# Reading mutations in a minibinder against 6-carboxy-5,6,7,8-tetrahydropterin synthase

The target is 6-carboxy-5,6,7,8-tetrahydropterin synthase, a bacterial enzyme. Its binding site spans strands, neighboring loops and a helical patch.

Target sequence: MNTVKCTRKIHFCAGHRVMNHENKCATAHGHNYYVHLTAEAPQLDSLGRVIDFSVLKEKVGGWIDEHWDHTFLVCEHDKELIQALRSLPRKKEPFICPFNPTAEEIAIYLLREVSPKVLAGSNVMITKVVVHETDNCYAEVSL

Starting minibinder, 81 residues: GKFYEMMSAFDMIHLAYIVRQQIAKARGEKKTVEEFYEEFVEDVEDEFDYYMDEDDEEYDEAYEYMLKFKDKAFKEMKKYQ

Structure prediction before any mutation:
């Protein structure tokens, strides 16, 4: 049987700043992010599915809700932003990224780090991630 | 829906502006909370217009939400001046 794909859309909102130039022009921004997760399995389950779409939301979406939704994604080298965030009373810790939090790097991290971890022990893998920062601006990464 | 997404954008814009205030303060910059608020309002109103159409059933409720949100946000931003 050939590999069958299915895709689920996940939403989260987060602030971020991309490290480029340290000045007023490179400012903190907030986005509604839309993530499209494409899953594959070598065979369908007993109900003819790659995976229950609710399980994709629970596993990958749940991780996003826990770590990214309603907080900041900040590069570990962005000491100024980290300091500013730590000085504020807030419910949720910023996510300290080992990368510059561009749409491309966010997509890569979801594909390579998050999805394998939260889907460990299943025969289902995420093979493509698309991250939209706006309707018109998106990044895609595939295996 | 669109209303939830708008509210989420408002929250992140507000946090981004509080962060901008803290960074400006740490740098010794003289920008006032009123100047930050003016820019904040512009961004919030742009997000409202992006998500809401006058024909939406939720338009009036979302508009009133935005007005209350802006007032509450200003009070919060003053705490960080």

All structures and effects described here come from computation, not laboratory measurement. Each variant is compared with the parent, the best design up to that point.

## V19L

What happens when valine in binder helix 1 lengthens to leucine?

Prediction: V19L is neutral. Valine rests against target F72 and L85, while leucine also reaches L81, A84 and L88. The extra carbon apparently fits, but the broader contact brings no advantage.

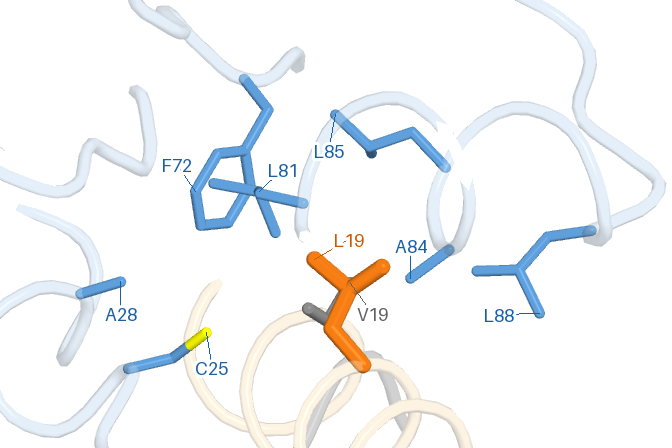
V19L, with the old side chain in gray, the new in orange, and target residues including F72, L81 and L85 in blue. Each close-up shows one of several predicted models, with close polar atoms joined by dashes; the description keeps to bonds found in a majority of the models.

## E5P

How does proline fare near the start of helix 1?

Prediction: E5P has a neutral effect. Glutamate's packing and hydrogen bond with target Y34 disappear, but the backbone bond to target N32 survives. Helices often accept proline near their beginning, which may apply here.

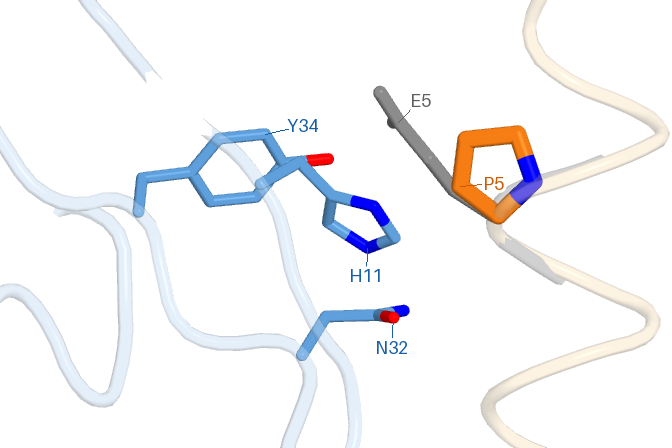
E5P beside target H11, N32 and Y34.

## R20S

What follows from shortening this helix 1 arginine to serine?

Prediction: R20S comes out neutral. Arginine lies against target T27 and hydrogen-bonds to the A28 backbone, whereas serine makes no lasting contact. New packing by binder M12 and V19 may compensate.

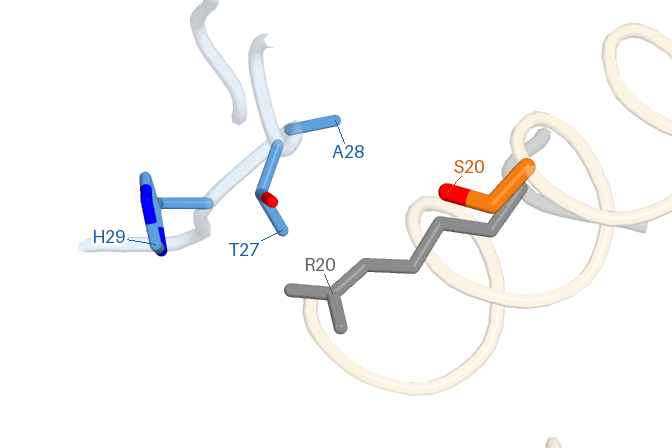
R20S with target T27, A28 and H29.

## I23S

What does serine do in place of isoleucine further along helix 1?

Prediction: I23S is strongly deleterious. Isoleucine nestles against target E80, L81 and A84, and the variant cannot be placed reliably on the target. A small polar side chain probably leaves this helical patch uncovered.

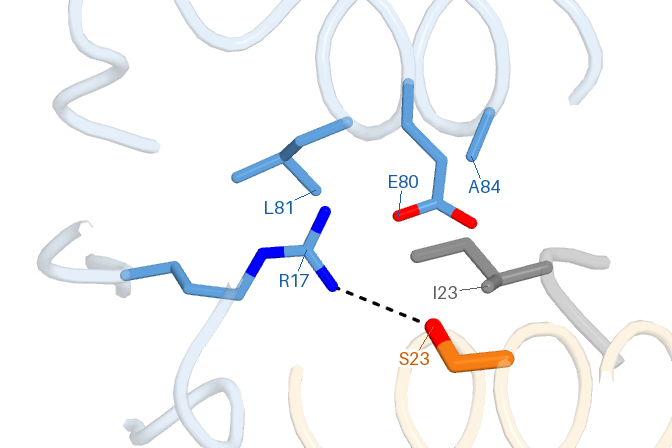
I23S near target E80, L81 and A84.

## L15W

How does tryptophan compare with leucine in the middle of helix 1?

Prediction: L15W is beneficial, and this variant becomes the parent. Tryptophan keeps leucine's contact with target F72 and adds R90, suggesting that its broad ring covers the surface better. Binder M12 also reaches target T71, and binder Y51 gains a hydrogen bond to target Y34.

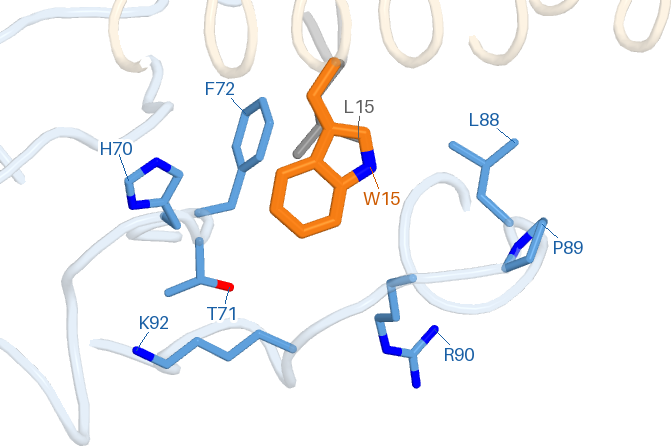
L15W among target residues including T71, F72 and R90.

## R20P

How does proline fare well inside helix 1?

Prediction: R20P has a strongly deleterious effect. The parent's arginine touches target T27 and A28, but this variant has no dependable binding arrangement. Since serine is tolerated here, the likely cause is proline disrupting the helix's backbone hydrogen bonds.

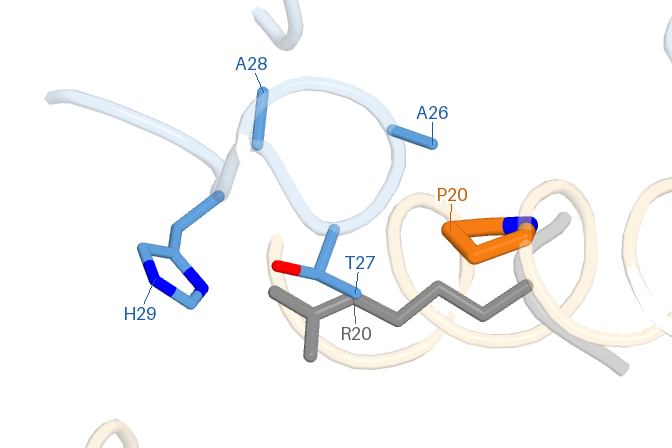
R20P alongside target A26 through H29.

## E5F

What if an aromatic ring replaces glutamate early in helix 1?

Prediction: The effect of E5F is neutral. Like glutamate, phenylalanine lies against target H11 and Y34 and keeps the backbone bond to N32. Hydrogen bonds from binder positions 5 and 51 to target Y34 vanish at no apparent net cost.

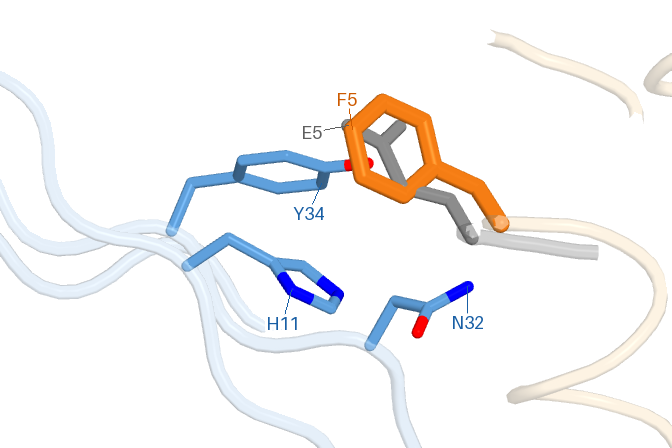
E5F with target H11, N32 and Y34.

## I18T

What comes of exchanging this helix 1 isoleucine for threonine?

Prediction: I18T is neutral. Isoleucine leans on target L88, which the smaller threonine only grazes. Binder W15 and V19 pick up target L85, perhaps offsetting the loss.

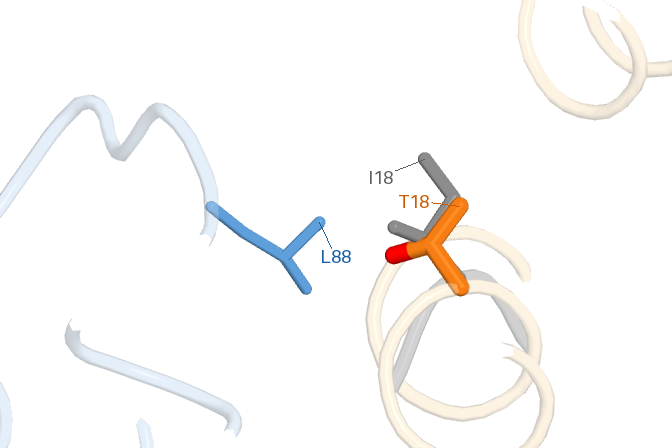
I18T next to target L88.

## R27E

What does reversing a charge late in helix 1 do?

Prediction: R27E is strongly deleterious. Arginine forms a salt bridge with target E80, despite lying near the positive target R17. Glutamate instead puts negative charge beside E80, probably turning attraction into repulsion.

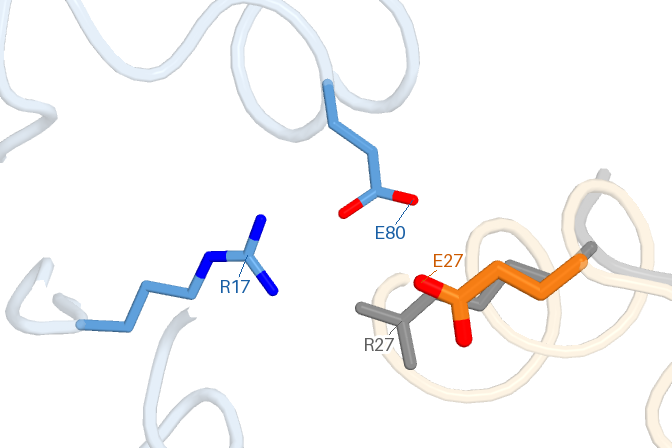
R27E with target R17 and E80.

## M12F

How does phenylalanine compare with methionine at this helix 1 position?

Prediction: The M12F mutation is highly deleterious. Methionine fits among target C13, A14, G30, H70 and T71, while the variant yields no trustworthy complex. A rigid ring likely cannot follow the contours that a flexible chain can.

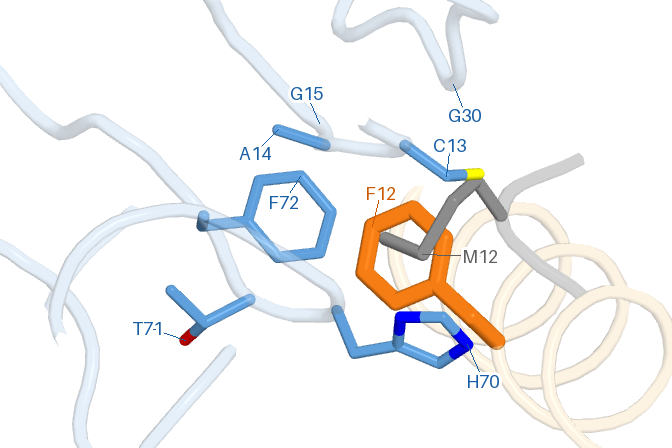
M12F amid target residues including C13, A14, G30 and H70.

## V19F

What happens when position 19 in helix 1 carries a ring?

Prediction: V19F has a strongly deleterious effect. The parent's valine touches target F72, whereas the variant's placement is uncertain. Given that leucine is accepted, the space seems to allow modest growth but not a bulky aromatic group.

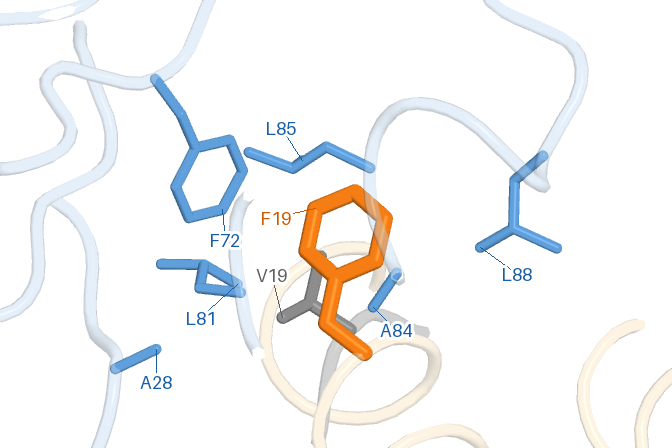
V19F near target F72, L81, A84 and L85.

## A16S

What does adding a hydroxyl to this helix 1 alanine do?

Prediction: A16S is neutral. Both side chains sit against target A28 and H29, so serine appears small enough to occupy the same space.

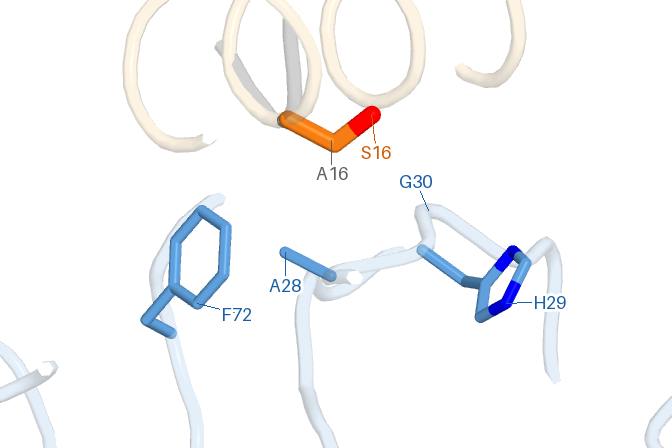
A16S beside target A28, H29, G30 and F72.

## Y51F

What follows from removing a tyrosine hydroxyl in binder helix 2?

Prediction: Y51F comes out neutral. Tyrosine hydrogen-bonds to target N32 and Y34, which phenylalanine merely brushes. Those bonds may offer little over bonds to water.

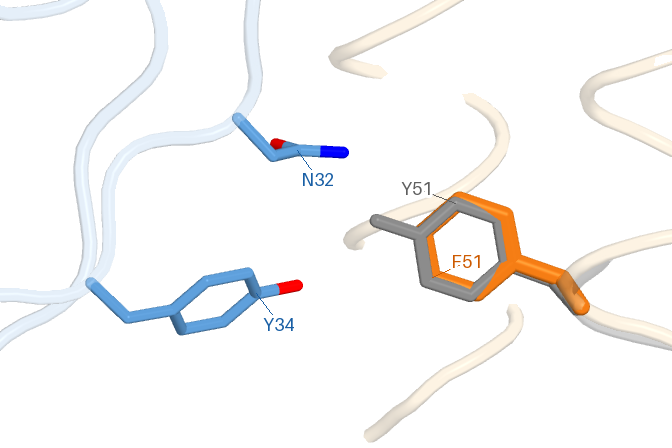
Y51F with target N32 and Y34.

## Y50K

How does lysine fare in place of the neighboring helix 2 tyrosine?

Prediction: Y50K is beneficial and joins L15W in the parent. Tyrosine packs against and hydrogen-bonds to target D135, while lysine scarcely reaches it. The contacts do not explain the gain, although longer-range attraction to the acidic D135 is plausible.

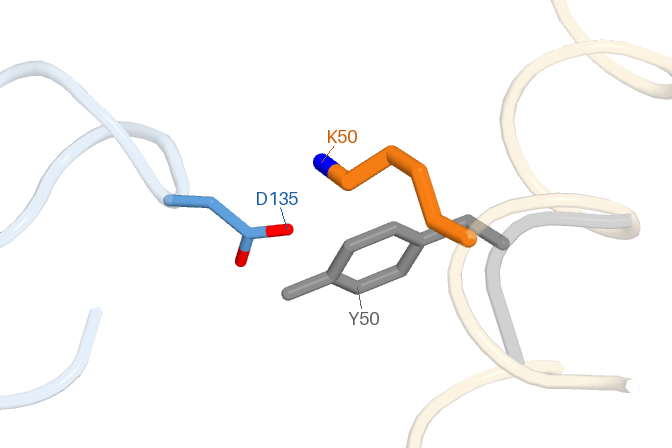
Y50K next to target D135.

## A9G

What happens when an alanine in helix 1 loses its methyl group?

Prediction: A9G has a beneficial effect and is carried forward with L15W and Y50K. Both alanine and glycine only skim target N32. Elsewhere, binder E47 gains a hydrogen bond to that asparagine, and binder K50 and Q22 settle against target D135 and L88, respectively. Glycine usually destabilizes helices, but here it may permit a closer fit.

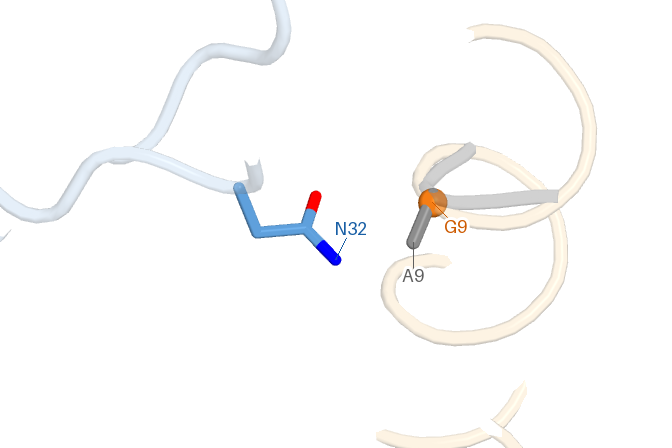
A9G beside target N32.

## E5L

How does leucine compare with glutamate early in helix 1?

Prediction: E5L is deleterious. Packing against target H11 and Y34 and the backbone bond to N32 persist, but the hydrogen bond to Y34 goes. Proline and phenylalanine lose that bond harmlessly in earlier parents, so the cause may lie elsewhere: this variant also loses binder E47's bond to target N32 and some packing by binder W15 and K50.

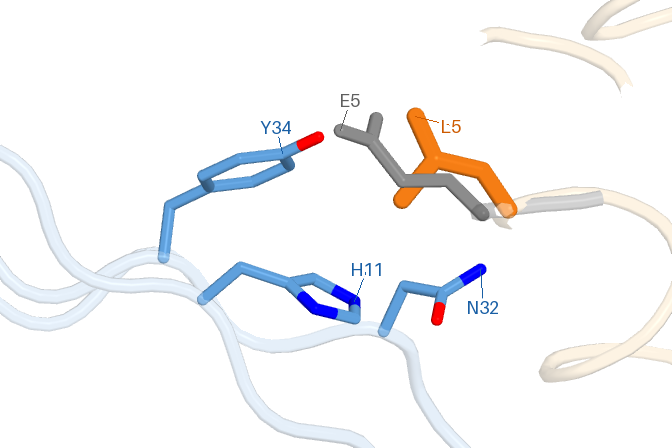
E5L near target H11, N32 and Y34.

## W15F

What does a smaller aromatic ring do in the middle of helix 1?

Prediction: W15F is neutral, so the parent keeps tryptophan. Phenylalanine retains target F72 and trades T71 for L85, suggesting that either ring can cover this region.

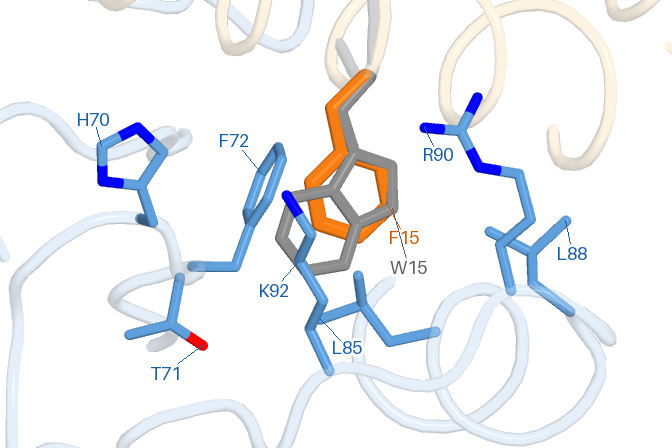
W15F among target residues including T71, F72 and L85.

## Y51H

What if histidine replaces tyrosine in helix 2?

Prediction: The effect of Y51H is neutral. Hydrogen bonds to target N32 and Y34 give way to glancing contact. As with phenylalanine, they appear dispensable.

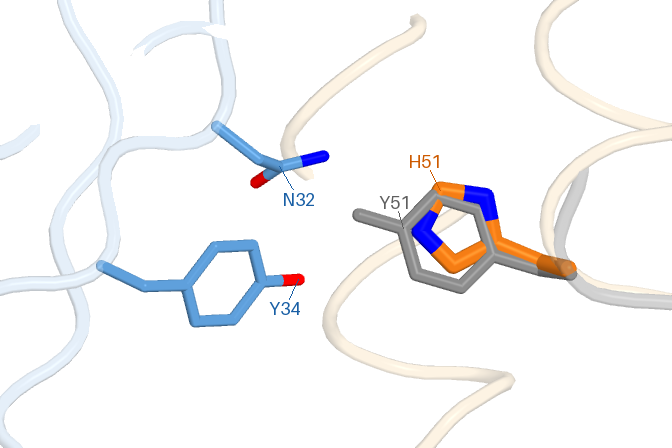
Y51H alongside target N32 and Y34.

## S8T

What comes of adding a methyl group to this helix 1 serine?

Prediction: S8T is neutral and is not kept. Threonine preserves serine's contact with target C13, adds H11 and hydrogen-bonds to N32. Its poorer fit to helical geometry may cancel those gains.

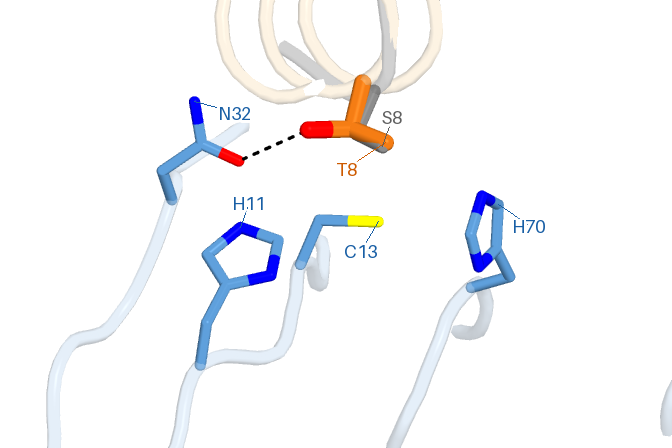
S8T with target H11, C13, N32 and H70.

## A9G+L15W+Y50K

The best design combines three mutations that together are predicted to be strongly beneficial relative to the start.

Final sequence: GKFYEMMSGFDMIHWAYIVRQQIAKARGEKKTVEEFYEEFVEDVEDEFDKYMDEDDEEYDEAYEYMLKFKDKAFKEMKKYQ

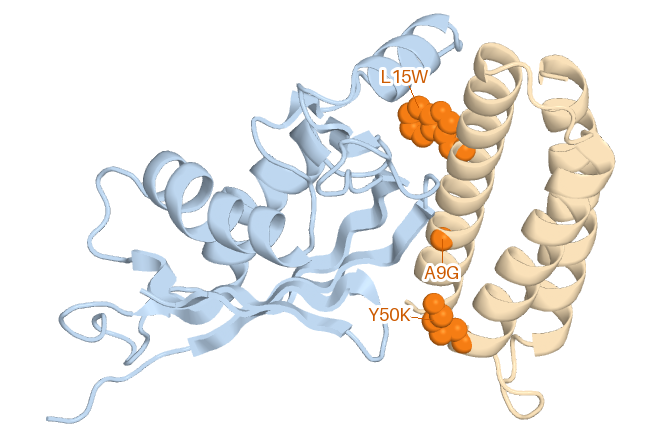
The final complex, with the target in pale blue, the binder in pale orange and the A9G+L15W+Y50K positions as orange spheres.

The predictions favor an interface carried mainly by binder helix 1. Its key side chains are a flexible methionine at 12 against target C13 and H70, a modest aliphatic residue at 19 against target F72, a hydrophobic isoleucine at 23 against target L81 and A84, and a positive arginine at 27 facing target E80. They also favor an aromatic ring at binder position 15, glycine at 9, and lysine at 50 near target D135.

Binder positions 8, 16, 18, 20 and 51 each accept some substitution, while tolerance at 5 may depend on the parent. The modelled results argue against phenylalanine at 12 or 19, proline at 20, serine at 23, negative charge at 27 and, in the final design, leucine at 5.